# Nanobody variants against a Nocardioides PhoP family regulator

The target was a PhoP family transcriptional regulator from Nocardioides, possibly a single domain of it. The site comprised helices and adjoining loops bearing basic and aromatic side chains. All structures and binding changes were computed, and none was confirmed by measurement.

Target sequence: MLKVQDVRLDPHERKVWRGDREIRLSRKEFDLLHALMARAGLVVTRAELMEDVWDTTFWTSSKTIDVHLGWLRRKLDDDPRKPRLITTLRGHGLRFETSAETT

Starting nanobody: QVQLQESGGGLVQAGGSLRLSCAASGSISRILEEDWDRQAPGKQRELVATIILGVETGYADSVKGRFTISRDNAKNTVYLQMNSLKPEDTAVYYCNAEIEDRGGGYGDYWGQGTQVTVSS

This is the structural model for those sequences.
């Protein structure tokens, strides 16, 4: 069981909660969230996410990550303009934040 | 339930072309992403091409410029046009679809695969 802030993720049961609310995710949304939460506080590169979630290397586009991230943020109630859970670090990757009050 | 059926595989000489089709049927609210993967004997499955919401495409470096993914919304069918085929393209090709159902749930569906064999 992974827990960061009020998000809990069970890798075995493939279940996710925001607080007490269970969140239904697609396979790729779950795998994306899992890859980020397993490395909470660290930058995960887009190449690492493509490998972890889409099982591919030598891939020149990561648009599928951005689309799934947008869906994931909506389901988690994470405002993309002022994110408290998942931060996009342009040119570097994505980070699941360990605290909602990072600046 | 959703079913995916691939077709269009076969034997082709190097430099030739094939078009694969993947027809989706069943209870579909919205198709989120459609992918073509391939697996050669003794090798790991690899993502070949992707199309997201029917418009955003992506390709593996090994096929970029030779393969084109597209879809026909009326037929709920995704295509992989494979040109300038090489012996290393020999594999079983699988379609995969990430689908939202009418109840707000999600499914991840795979076809049975179609064999593509490229002879020199």
């Amino acid at each position: 069981m992974l827990k960061v802030q009020d998000v809990r993720l069970d890798p075995h049961e493939r279940k996710v909660w925001r607080g007490d609310r269970e969140i239904r995710l697609s396979r790729k949304e779950f795998d994306l969230l899992h890859a980020l939460m397993a490395r909470a506080g660290l930058v995960v590169t887009r190449a690492e996410l493509m490998e972890d979630v889409w099982d591919t290397t030598f891939w020149t586009s990561s648009k599928t990550i951005d689309v799934h991230l947008g869906w994931l943020r909506r389901k988690l109630d994470d405002d993309p303009r002022k994110p408290r859970l998942i931060t996009t670090l342009r040119g570097h990757g994505l980070r699941f934040e360990t605290s909602a009050e990072t600046t | 339930q959703v079913q995916l059926q691939e077709s269009g595989g076969g034997l082709v000489q190097a430099g030739g072309s094939l078009r694969l089709s993947c027809a989706a049927s069943g209870s579909i609210s919205r198709i989120l992403e459609e992918d073509w993967d391939r697996q050669a004997p003794g090798k790991q499955r690899e993502l070949v091409a992707t199309i997201i919401l029917g418009v955003e495409t992506g390709y593996a470096d090994s096929v970029k410029g030779r393969f084109t993914i597209s879809r026909d919304n009326a037929k709920n069918t995704v295509y992989l046009q494979m040109n300038s085929l090489k012996p290393e393209d020999t594999a079983v090709y699988y379609c995969n679809a990430e689908i939202e159902d009418r109840g707000g749930g999600y499914g991840d569906y795979w076809g049975q695969g179609t064999q593509v064999t490229v002879s020199s």

Numbering is sequential along each chain rather than by an antibody scheme. Residues belong to the binder unless assigned to the target. Each variant was made from, and compared with, the baseline, the best design up to that point.

## CDR2 and its neighbours

The first variant was I52L/G58I. In CDR2, I52 had rested on target T64 and V67, while G58 grazed target W59. The predicted consequence was a large gain in binding, and this became the baseline. L52 lay against target K63 and T64, and I58 against target M50, W54, T56 and T64, probably covering a hydrophobic patch that glycine could not. The pose also shifted: D35 and D37 formed salt bridges with target R27, and L53 left target W71.

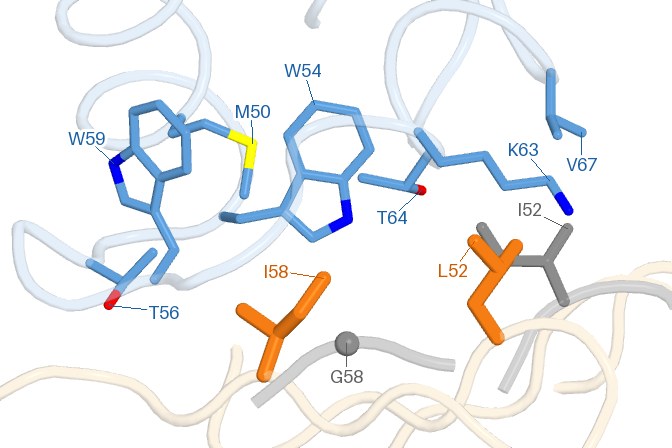
I52L/G58I near target M50, W54, K63 and T64, with old side chains gray, new ones orange and target residues blue. The close-ups each come from a single predicted structure, whose polar contacts are dashed; the text counts only contacts that most of the models share.

L52M/Y59L altered that leucine and a tyrosine whose backbone hydrogen-bonded to target T56. This variant was predicted to track the baseline closely and was not kept. M52 still met target K63 and T64, and L59 preserved the backbone bond, although I58 lost target T64. Both positions apparently allowed some latitude.

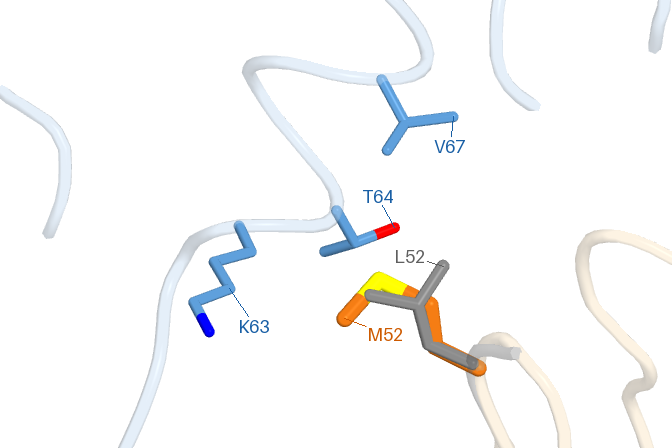
L52M beside target K63, T64 and V67.

In E56R/Y59P/E98R, E56 had hydrogen-bonded to target S61, Y59 to target T56, and E98 of CDR3 to target S26 and H68. Computed affinity was greatly lowered. No reliable pose emerged. Arginines may have been repelled by target K28 and K63, and proline lacks a backbone NH to donate.

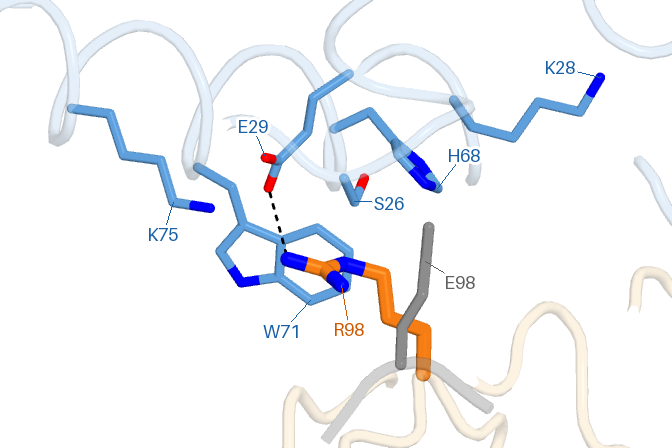
E98R among target S26, K28, H68 and W71.

I58F/E98D replaced the isoleucine on the target's M50/W54 patch and the glutamate reaching target S26 and H68. Predicted binding dropped sharply. F58 touched target M50, W59 and T64 but not W54 or T56, and D98 touched target H68 without the former hydrogen bonds. The ring may have fitted poorly, or aspartate may have been too short.

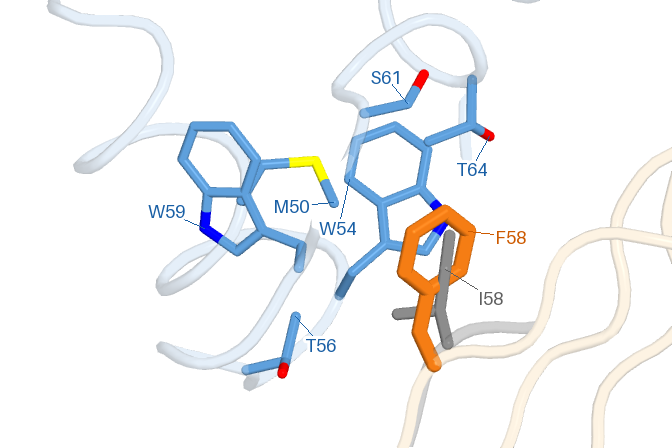
I58F near target M50, W54, T56 and W59.

## CDR3, CDR1 and CDR2 across the site

G104L/D108Y changed CDR3, where G104 had brushed target W71 and D108 had touched target S26 and hydrogen-bonded to the target's R27 backbone. The computed effect was a large loss of binding. The complex could not be modelled reliably. Added bulk may have crowded the loop, and tyrosine removed a charge suited to this basic region.

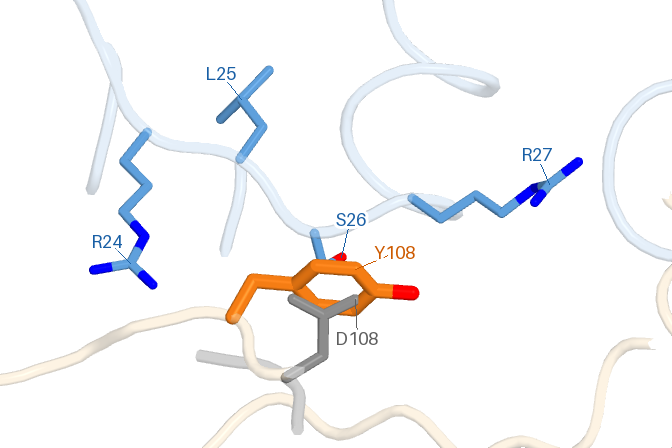
D108Y beside target R24, S26 and R27.

E33I/D35E/Y106Q involved CDR1 and CDR3. E33 had paired with target K28 and hydrogen-bonded to target W54 and T64, D35 had paired with target R27 and K28, and Y106 had lain against target S26, E29 and W71. The variant was expected to fall far short of the baseline. Its placement was uncertain, but isoleucine could not have supplied the polar bonds of E33, nor glutamine the aromatic face of Y106.

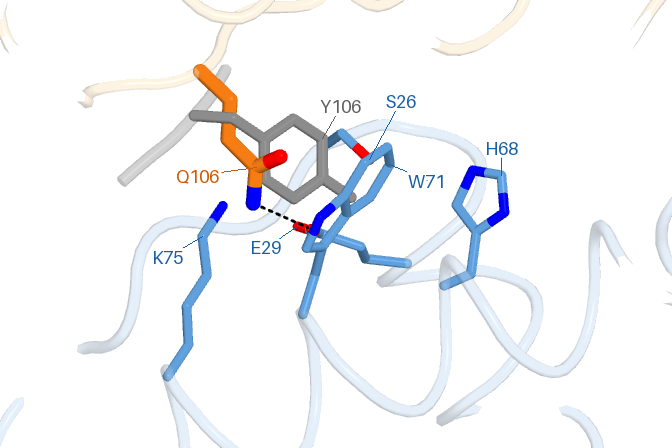
Y106Q near target S26, E29, W71 and K75.

L52I/I58G/E98D reverted the CDR2 residues lying on target K63, T64 and the hydrophobic patch, and shortened the glutamate bonded to target S26 and H68. Predicted affinity was much lower. No dependable pose was obtained, plausibly because packing and polar reach were reduced together.

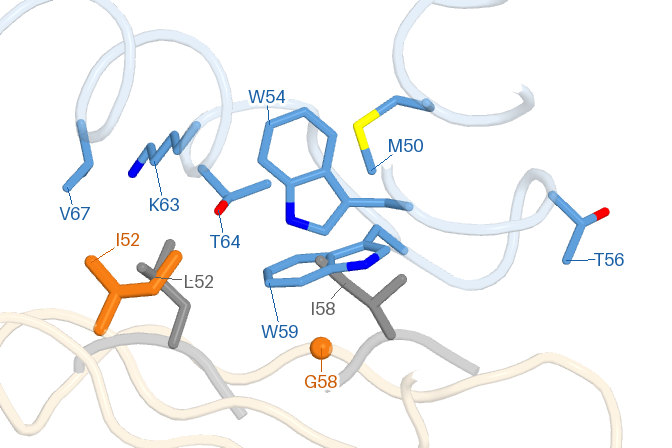
L52I/I58G near target M50, W54, K63 and T64.

I58G/E98D altered the same contacts with target M50, W54, S26 and H68 while leaving L52 in place. Modelled binding fell steeply, again without a settled pose. L52 was therefore not enough to compensate. Because E98D was always accompanied by a change at position 58, its own cost remained unknown.

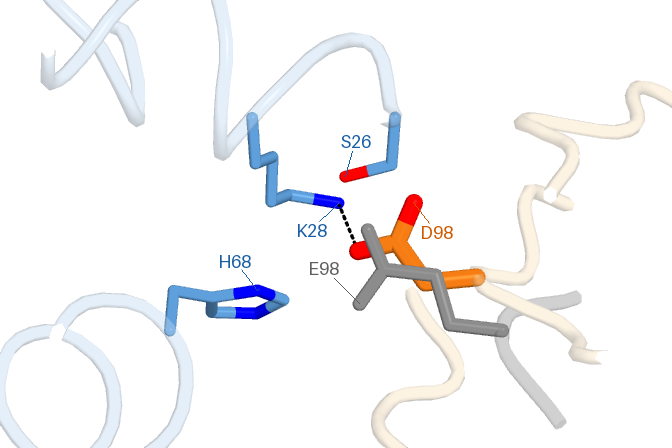
E98D beside target S26, K28 and H68.

In L32I/E33F/G104A, L32 and, marginally, G104 had touched target W71, while E33 had bonded to target K28, W54 and T64. The prediction was a large loss. No trustworthy complex resulted, and removal of the E33 carboxylate was a likely contributor.

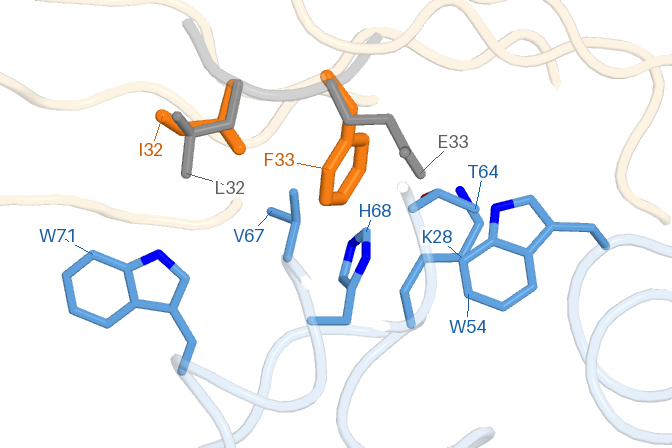
L32I/E33F laid onto the baseline pose, near target K28, W54, T64 and W71.

## The CDR2 strand and the CDR3 loop

Y59S/G105Y replaced the tyrosine backbone-bonded to target T56 and a glycine that skimmed target W71. The variant was predicted to outbind the baseline and was carried forward. S59 kept the backbone bond and touched target F58, Y105 hydrogen-bonded to target R24, and I58 lost target T64. The tyrosine's longer reach may have helped, although neither mutation was tested alone.

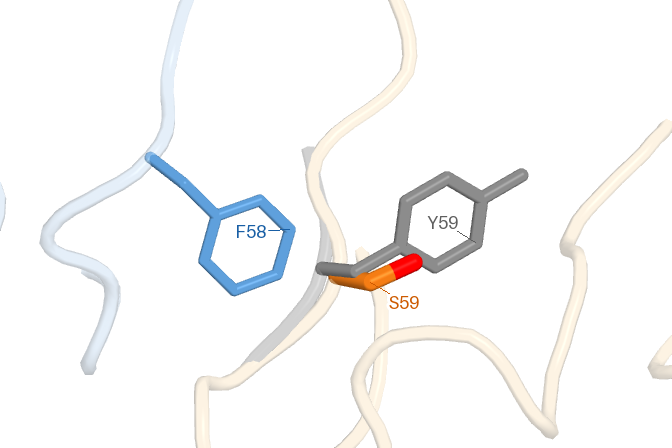
Y59S beside target F58.

T57A/G107Y changed residues with no persistent target contact. Computed affinity was markedly lowered. Neither new side chain engaged the target, but the pose moved and D35 and D37 lost their salt bridges to target R27. The effect therefore seemed indirect, perhaps acting through loop conformation.

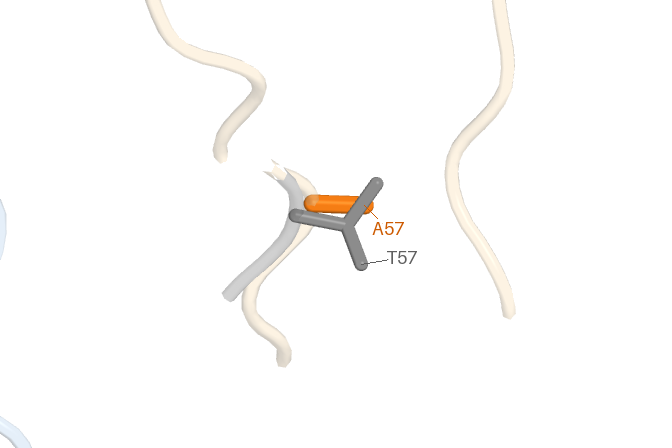
T57A, with the old binder laid onto the new pose and no target residue close enough to draw.

T57A/S59Y/G107Y combined those mutations with replacement of the serine that touched target T56 and F58. Predicted binding dropped far below the baseline. No pose was well defined, so contacts could not explain the result, but restoring Y59 evidently did not rescue the pair.

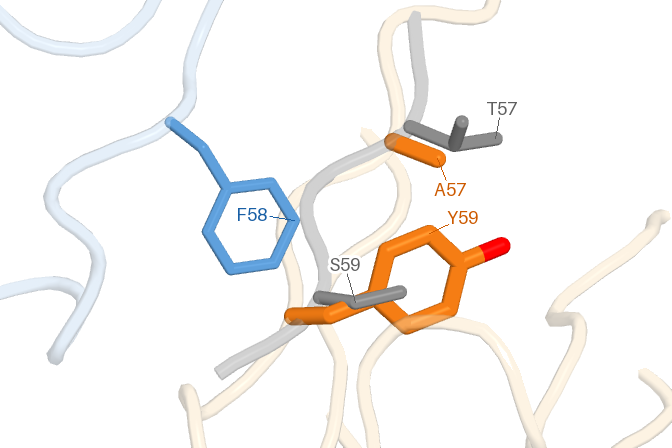
T57A/S59Y laid onto the baseline pose, near target F58.

E56K/Y105N replaced side chains hydrogen-bonded to target S61 and R24, respectively. A large loss of binding was computed, with no credible pose. Like arginine earlier, lysine at position 56 may have been unfavorable near target K63, and asparagine offered less reach than tyrosine.

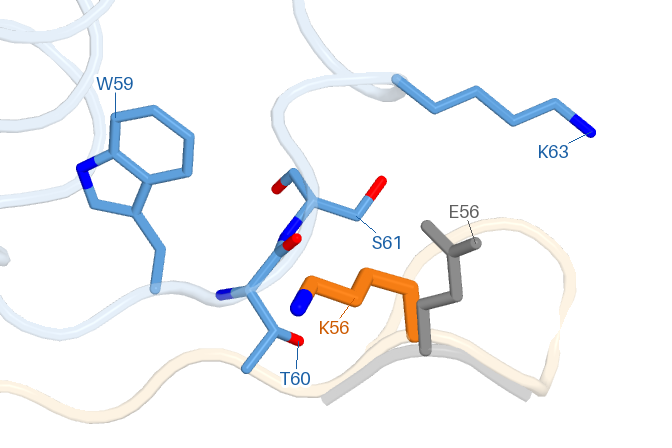
E56K laid onto the baseline pose, near target S61 and K63.

In L52W/Y106F/D108T, L52 had contacted target K63, T64 and V67, Y106 target S26, E29, W71 and K75, and D108 target S26 and R27. The variant was expected to underperform the baseline severely. It could not be placed with confidence. Tryptophan may have been too large against the helix, and the other mutations removed a phenolic hydroxyl and a negative charge.

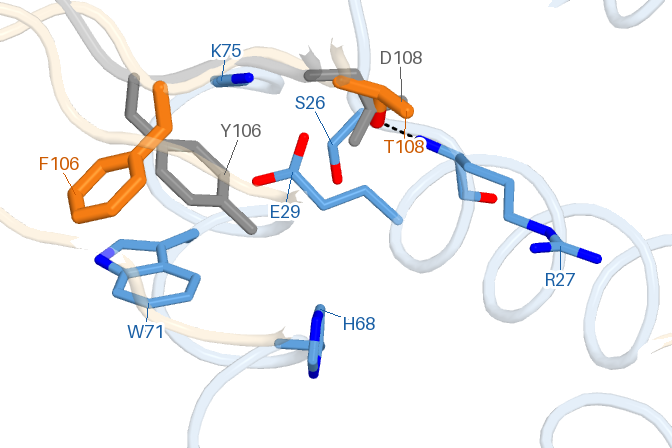
Y106F/D108T near target S26, R27, E29 and W71.

For R30S/S59Y/G107Y, R30 had only grazed target W71, S59 had touched target T56 and F58, and G107 had no lasting contact. Predicted affinity was raised, and this became the baseline. S30 made no stable contact and Y59 kept the backbone bond. Y107 lay against target R24 and K75, Y105 settled on target W71 and K75, and I58 regained target T64. Aromatic rings can pack well along arginine and lysine side chains, which may explain the gain. The preceding variant containing S59Y/G107Y differed only at positions 30 and 57, implying that T57A was harmful, R30S helpful, or both.

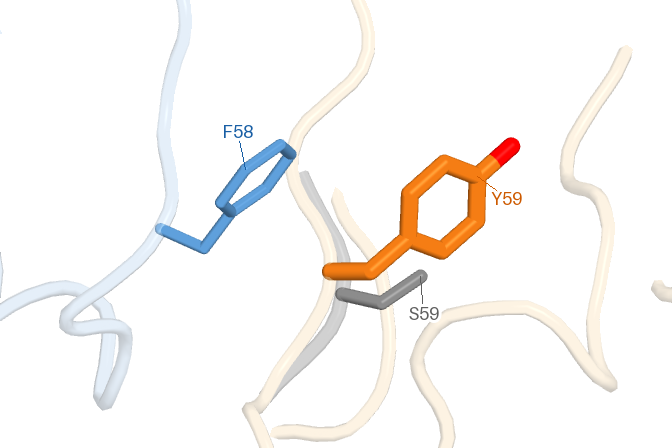
S59Y beside target F58.

## CDR1 and the surrounding contacts

E33R/D35Y/Y107Q replaced the acids paired with target K28 and R27 and the tyrosine on target R24 and K75. Modelled binding dropped heavily. No convincing pose remained, probably in part because a positive charge and a neutral ring could not replace the salt bridges.

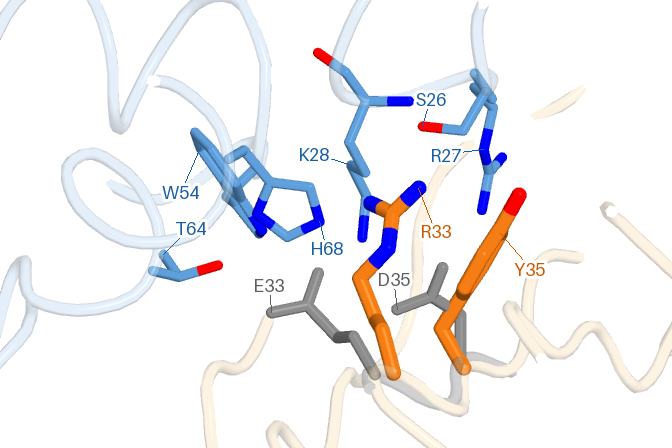
E33R/D35Y laid onto the baseline pose, near target R27, K28 and W54.

In E33Y/L52T/Y107F, E33 had engaged target K28, W54, T64 and H68, L52 target K63, T64 and V67, and Y107 target R24 and K75. The predicted consequence was a large loss, and the pose was unresolved. Every replacement of E33 had fared poorly, suggesting a need for its carboxylate, although other mutations were always present.

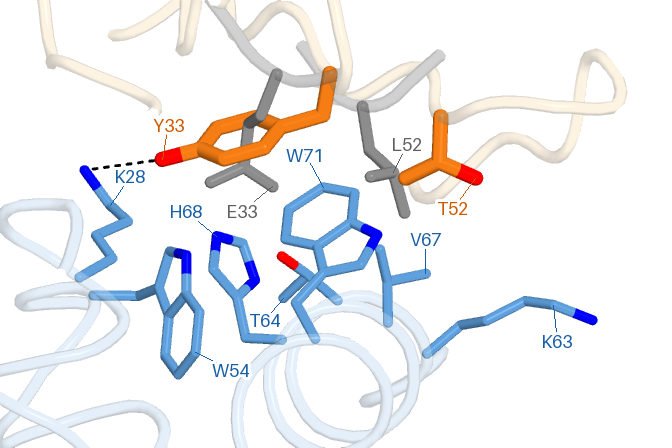
E33Y/L52T near target K28, W54, K63 and T64.

L32F/Y59T/D108S changed residues contacting target V67, T56 and S26/R27, respectively. The variant was predicted to bind far more weakly than the baseline. F32 moved onto target W71, T59 kept the backbone bond, and S108 touched target S26 but lost target R27. Y105 left target W71 and K75, and Y107 left target K75. The phenylalanine may have displaced Y105, or loss of D108 may have loosened CDR3.

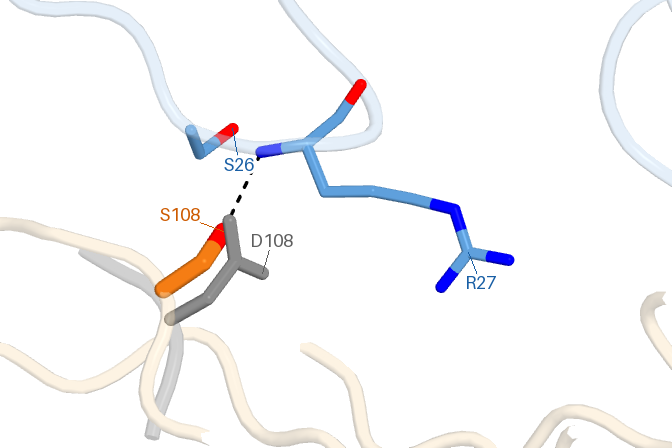
D108S beside target S26 and R27.

## The complete interface

The best design carried R30S/I52L/G58I/G105Y/G107Y. It was predicted to bind far better than the starting nanobody, with a confidently modelled interface.

Final nanobody: QVQLQESGGGLVQAGGSLRLSCAASGSISSILEEDWDRQAPGKQRELVATILLGVETIYADSVKGRFTISRDNAKNTVYLQMNSLKPEDTAVYYCNAEIEDRGGYYYDYWGQGTQVTVSS

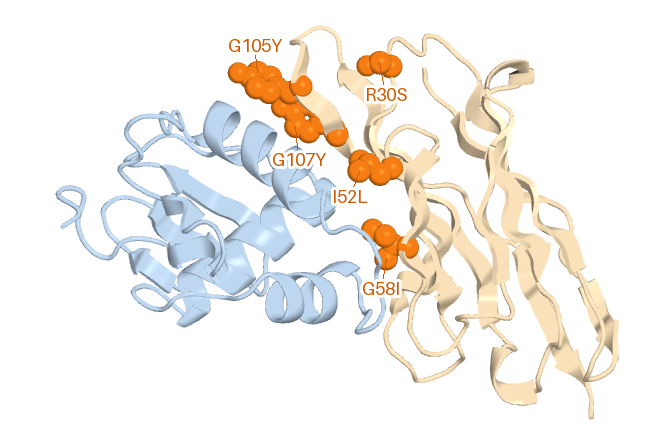
The final complex, with the target pale blue, the binder pale orange and side chains differing from the start as orange spheres.

The predictions favored acidic residues facing target R27 and K28, namely E33, D35, framework D37 and D108, together with E98 reaching target S26 and H68 and E56 reaching target S61. They favored aliphatic packing from CDR2, with isoleucine at 58 on target M50 and W54, and leucine or methionine at 52 against target K63 and T64. In CDR3 they favored tyrosines at 105 to 107, spread over target R24, W71, R74 and K75. Position 59 bonded through its backbone and accepted several side chains.

Most mutations were tested in combination, so individual assignments remained inferences. With that caveat, the predictions argued against removing or reversing the acidic charges, shortening E98, placing glycine at 58, introducing aromatic residues at 32, 52 or 58, enlarging G104, and replacing T57 with alanine or Y59 with proline.